# A minibinder against a MaoC/PaaZ C-terminal domain-containing protein

The target, from an unclassified Aeromicrobium and possibly one domain of the full protein: MPDLDGTWSWMPDAGDPRRYAEISHDASGIHLDDELARREGLPGVILHGMHVFGQVVSILDRESGGAPLSRVRVRFAGVAVPEATIDVTCADGGAGVTFTAQQRERQVLRAGWATFDDGRPEDA

The starting binder, 64 residues long: NEEEEEEGELELDIRIREGEVDEEDARRPLSRLSSAADAPPRAGVLRVTITPAQLRLIARPFLR

Predicted starting complex, target first:
Amino acid sequence: MPDLDGTWSWMPDAGDPRRYAEISHDASGIHLDDELARREGLPGVILHGMHVFGQVVSILDRESGGAPLSRVRVRFAGVAVPEATIDVTCADGGAGVTFTAQQRERQVLRAGWATFDDGRPEDA
Amino acid sequence: NEEEEEEGELELDIRIREGEVDEEDARRPLSRLSSAADAPPRAGVLRVTITPAQLRLIARPFLR
Repeated sequence: MPDLDGTWSWMPDAGDPRRYAEISHDASGIHLDDELARREGLPGVILHGMHVFGQVVSILDRESGGAPLSRVRVRFAGVAVPEATIDVTCADGGAGVTFTAQQRERQVLRAGWATFDDGRPEDA
Repeated sequence: NEEEEEEGELELDIRIREGEVDEEDARRPLSRLSSAADAPPRAGVLRVTITPAQLRLIARPFLR
């Protein structure tokens, strides 16, 4: 396996929540309506948690050299906002890869674990 | 209502395997996962099995 130890960063675009709502079919107001989100105690519209997770999946797929993912597990620890950098940190965990995602000083994803298909079907 | 109450965070556990799943089924799990990920904190684990093609749909905005 390629070395997956590292940190990768990106800054989500202000339009990403609307784009992801179309893809995911999750058009909840906390992603599309600033006033509604603030009434719910949020800083304004937030990213879908699955948007952040999807970016992690993309990083894992790219950095593994194309090894097929067989399992991904994570806890959603906090929200993320557009237009601020998100950092994903991965580390070799022996049988798989551990990962986290952070925005500024807050965890967005924690306790991440990913494994890759080594030819052993776990669900067969 | 599939999770027990516990202060904390939702855990998402996804398995990826080849299988026969149409695109509508792929969208259904994604919508459910997306809603659960952003709901108020709840204890529990959400387990889903998807195909590699469905996984690519989740990551599609980032495949460049």

The binder's first strand pairs with the target strand running from S70 to F76. Its first helix lies by target S24, D26, H31 and M50, while its second helix and tail reach target Y20, I23 and V57.

All structures and binding outcomes here come from computation, not measurement. Each mutant is compared with the reference, the best design so far, and mutations always name binder residues.

## The second helix and the loop beyond

The first mutant is L10A/S31E/A59I. Binder L10 shares a backbone hydrogen bond with target F76, S31 grazes target S24 and H25, and A59 rests on target V57. The modelled interface is essentially unchanged. The backbone bond survives and I59 also reaches target S58 and D61, but E31 finds no partner and some packing is lost elsewhere, so the effects may cancel.

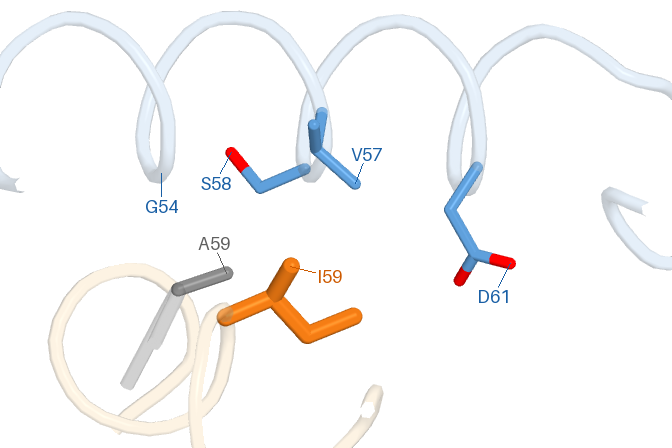
A59I near target V57, S58 and D61, with the old side chain gray, the new one orange and target residues blue. Here and below, any dashes link polar atoms that lie close in one sampled model; the text goes by what most predictions agree on, which may be fewer bonds.

R60Y replaces a loop arginine that has no lasting contact with the target. The result is a predicted gain, and this mutant becomes the reference. The tyrosine lies against target S58 and hydrogen-bonds to target D61. A ring tipped with a hydroxyl probably suits this polar helix surface because it offers packing and a hydrogen bond together.

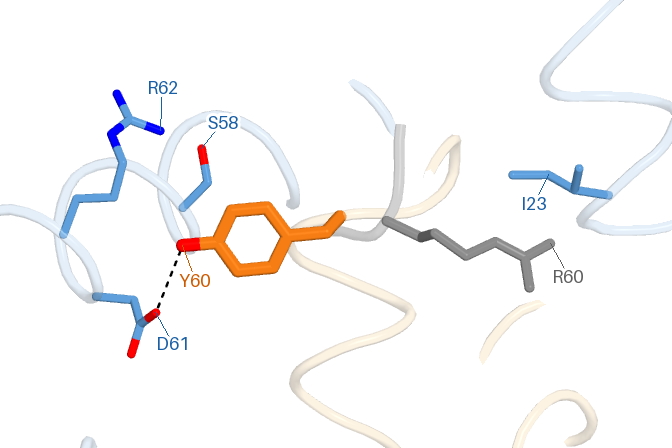
R60Y near target S58, D61 and R62.

## The paired strand and the first helix

E11L/I16V alters two strand residues. Binder E11 lies across target R73 and R75, forming a salt bridge with the latter, and I16 touches target L69, S70 and R71. No clear change is predicted. L11 loses the bridge but still meets both arginines, whose long stems can accommodate a hydrophobic neighbor. V16 lets go of target R71 but keeps the backbone bond to target S70.

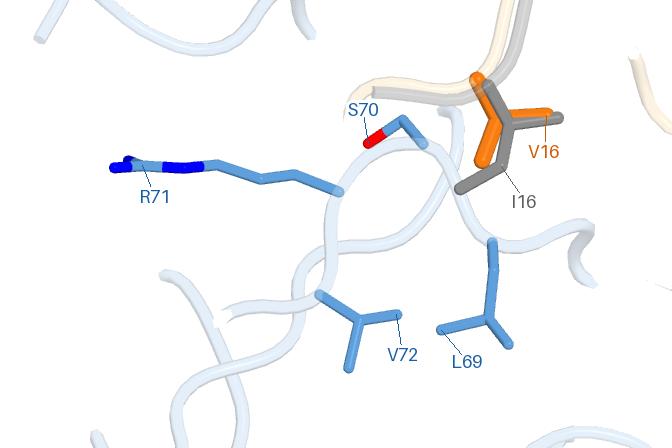
I16V beside target L69, S70, R71 and V72.

In S35Y/A37Y/Y60K, the outgoing S35 brushes target D26, A37 sits against target F76, and Y60 holds target S58 and D61. The modelled interface deteriorates sharply. Neither Y35 nor K60 engages the target, while Y37 presses against target H48, G49 and F76. Losing the useful Y60 probably contributes, as may crowding at 37, but the effects cannot be separated.

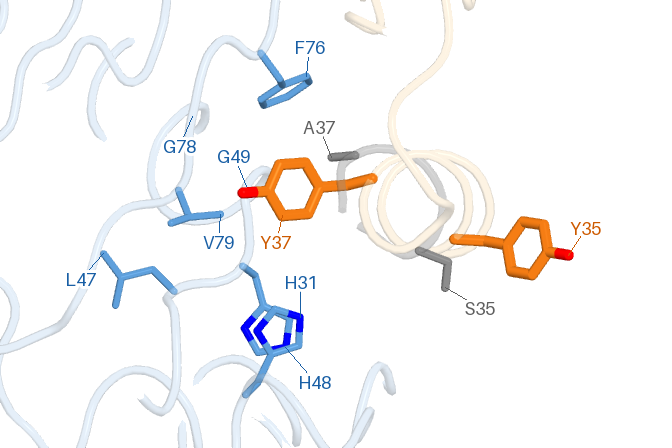
A37Y and S35Y, with target H31, H48, G49 and F76.

Next comes E9S/E11L/S34M. Binder E9 forms salt bridges with target R75 and R110, E11 pairs with target R75, and S34 hydrogen-bonds to target D26 while touching target M50. Predicted binding holds level. S9 hydrogen-bonds to target R75, L11 stays against the arginines, and M34 spreads over target Y20, S24 and M50. The added packing may offset the lost polar bonds.

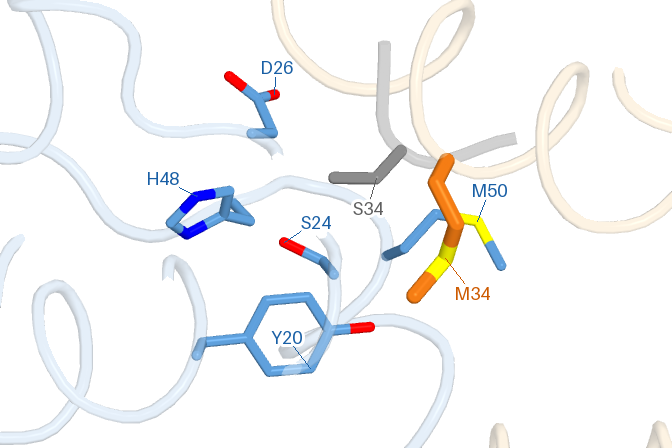
S34M among target Y20, S24, D26 and M50.

E11L/P40R swaps the glutamate lying over target R73 and R75, along with a loop proline that holds nothing on the target. The pair is expected to help, and both mutations enter the reference. L11 keeps the packing without the salt bridge, and R40 only skims target I30, L42 and V79. These contacts do not explain the gain, and neither mutation is tested alone.

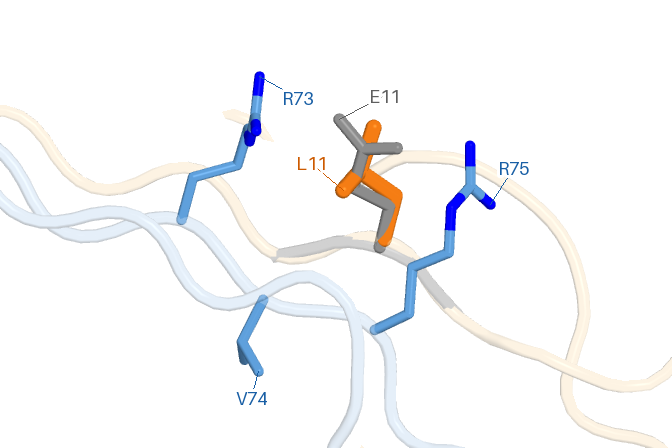
E11L beside target R73, V74 and R75.

A37R/R40V changes the alanine now nestled against target M50 and F76, and the arginine near target L42. This brings a predicted loss. R37 makes a backbone hydrogen bond with target G49 but gives up the alanine's packing, while V40 touches target L42. A long, charged side chain plausibly fits this hydrophobic spot poorly, though V40 may share responsibility.

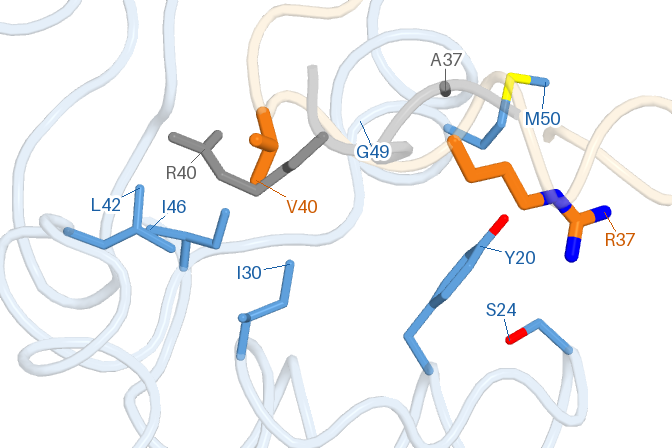
A37R and R40V, with target I30, L42, G49 and M50.

## The N-terminal loop and the surface around target D26

E3D shortens an acidic residue that makes no persistent target contact. The modelled interface neither improves nor deteriorates. D3 is equally unengaged, which fits the result, although binder E2 now touches target R73.

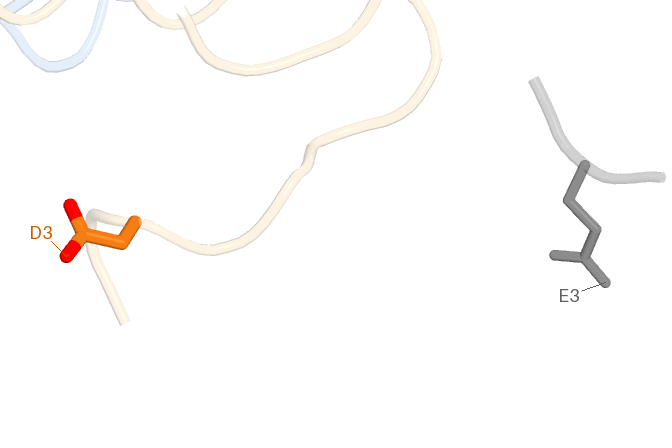
E3D, with the old binder overlaid on the new pose and no target residue near enough to draw.

E3D/I16V/S35R combines changes to the free E3, to I16 beside target L69, S70 and R71, and to S35 at the edge of target D26. The modelled interface improves, and all three are carried forward. R35 forms a salt bridge with target D26 and hydrogen-bonds to the backbone of target H25. Binder D3 and E2 both pair with target R73, and V16 preserves the strand pairing. Charge complementarity is a likely reason. Since E3D and I16V have each appeared in a neutral mutant, S35R is an attractive explanation, but it is not isolated.

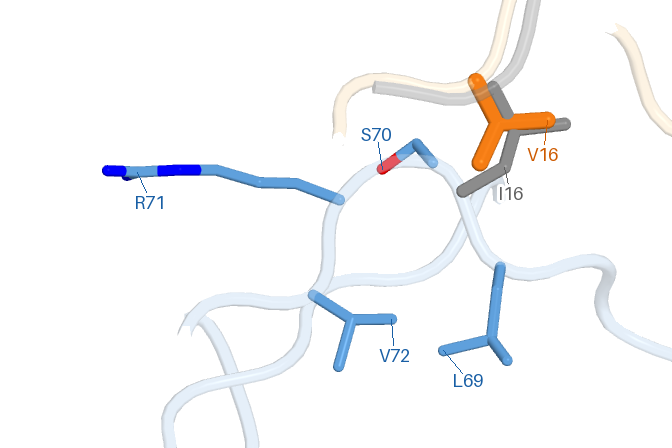
I16V next to target L69, S70, R71 and V72.

S31N replaces a serine hydrogen-bonded to the backbone of target S24. It is expected to make little difference. N31 bonds to the backbone of both target S24 and H25, but binder D3 loses its salt bridge, perhaps offsetting the extra bond.

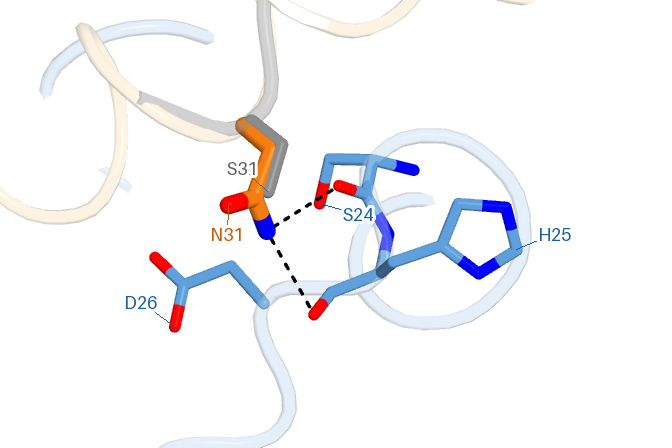
S31N beside target S24, H25 and D26.

In E9R/A37F, the original glutamate lies along target R75, F76 and A77 and pairs with target R110, while the alanine touches target M50 and F76. A large loss is predicted. R9 makes only glancing contact, F37 keeps the alanine's partners, and binder E2 releases target R73 and R75. Placing a positive charge among target arginines is probably costly, and the ring at 37 may be too big. Either could dominate.

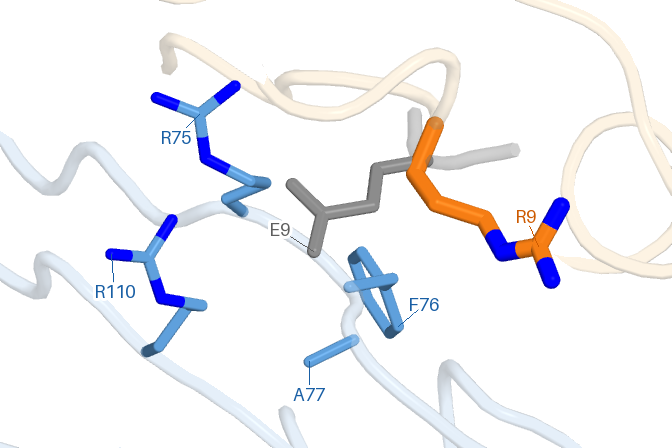
E9R near target R75, F76, A77 and R110.

## The first helix and the C-terminal end

D38T/F62L changes two well-connected residues. Binder D38 hydrogen-bonds to target H31 and the backbone of target G49, and also touches target H48, though it sits near the like-charged target D26. F62 contacts target R19, Y20, I23 and H51. The combination is expected to hurt. T38 bonds to target D26 but loses both original hydrogen bonds, and L62 reaches only target I23. Either loss could matter, as could the vanished salt bridges to target R73.

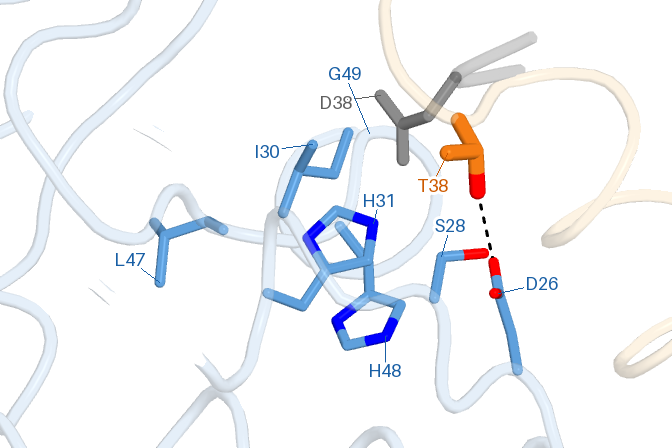
D38T among target D26, I30, H31, H48 and G49.

L63E alters a tail leucine with no regular target partner. There is no appreciable predicted change. The glutamate also stays clear, suggesting that this position contributes little.

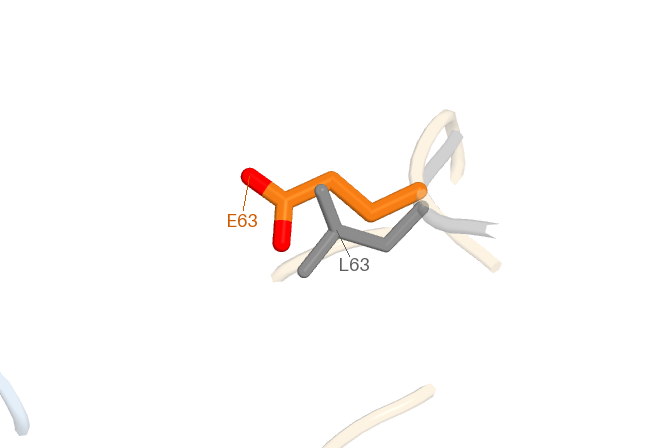
L63E, with no target residue close enough to be shown.

R27E/D38T/L57F replaces an arginine that brushes target I23, the aspartate bonded to target H31 and G49, and a leucine away from the interface. The modelled interface deteriorates. E27 and F57 do not engage the target, T38 meets only target I30, and binder E2 loses its hold. Both mutants containing D38T fare worse, which suggests, without proving it, that the aspartate's hydrogen bonds outweigh its repulsion from target D26.

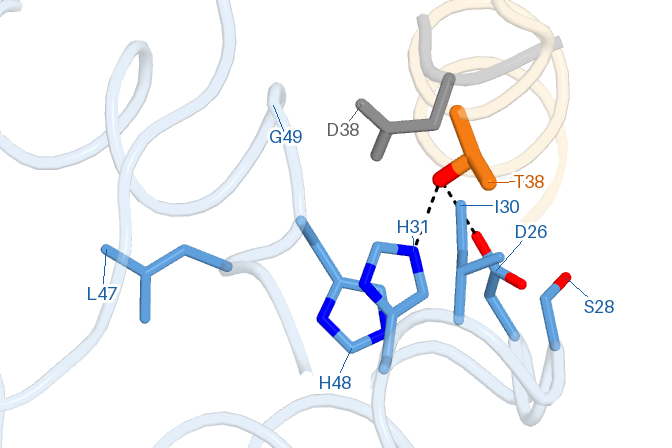
D38T with target D26, I30, H31 and G49.

S34Y removes the serine that hydrogen-bonds to target D26 and touches target M50. The outcome is a predicted loss. Y34 covers target Y20, S24 and M50 but makes no bond to D26, and binder E2 detaches. Methionine reached the same residues in a neutral mutant, so the lost bond may not be the whole story; a rigid ring may also be harder to accommodate.

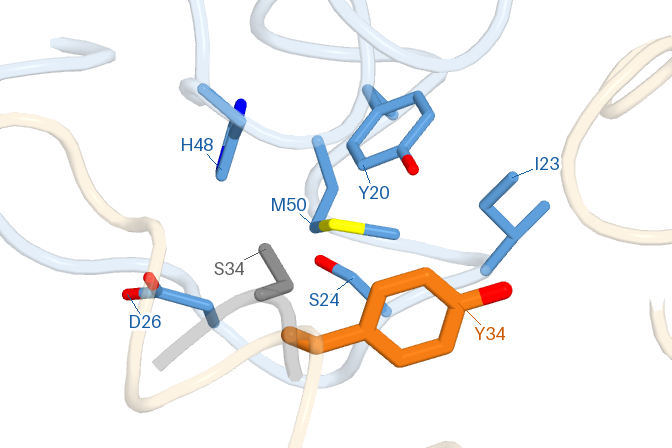
S34Y among target Y20, S24, D26 and M50.

S34Q/R40A changes that same serine, bonded to target D26, and the arginine resting on target L42. These mutations are expected to hurt. Q34 touches target Y20, S24, D26 and M50 without the hydrogen bond, A40 loses contact, and binder E2 leaves target R73. The wider reach at 34 apparently fails to compensate, though the cost cannot be assigned to one mutation.

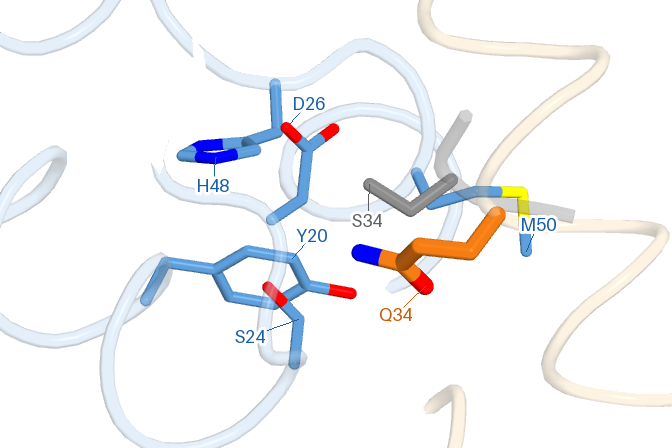
S34Q near target Y20, S24, D26 and M50.

## The whole interface

The best design carries E3D/E11L/I16V/S35R/P40R/R60Y. Its interface is confidently modelled and shows a large predicted gain over the start.

Its sequence: NEDEEEEGELLLDIRVREGEVDEEDARRPLSRLSRAADARPRAGVLRVTITPAQLRLIAYPFLR

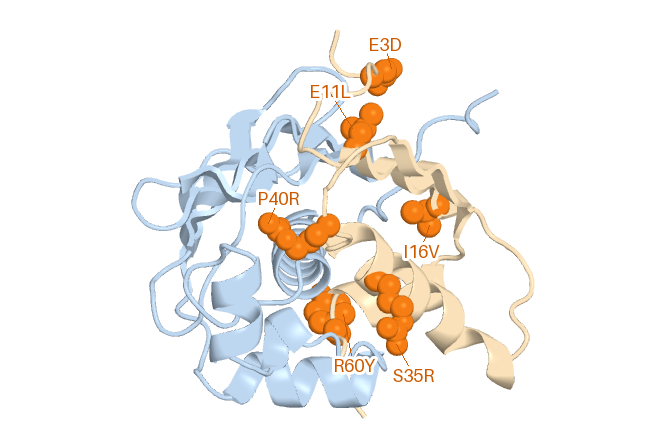
The final complex, with the target pale blue, the binder pale orange and the side chains that differ from the start as orange spheres.

The predictions favor a binder strand paired through positions 10, 12, 14 and 16 with target F76, V74, V72 and S70, with hydrophobic L12 and I14 against target F53. Acidic residues at binder 2, 3, 9 and 13 complement target R73, R110 and R71, while leucine serves at 11.

In the binder's first helix, they favor a small hydrogen-bonding serine at 34, arginine at 35 facing target D26, alanine at 37 against target M50 and F76, and aspartate at 38 for target H31 and G49. Toward the C-terminus, they favor tyrosine at 60 for target S58 and D61, and phenylalanine at 62 by target Y20 and H51.

The models argue against tyrosine at binder 34. Bulky residues at 37, a positive charge at 9, threonine at 38 and shrinking binder R40 or F62 also look best avoided, although that evidence comes only from combined mutations.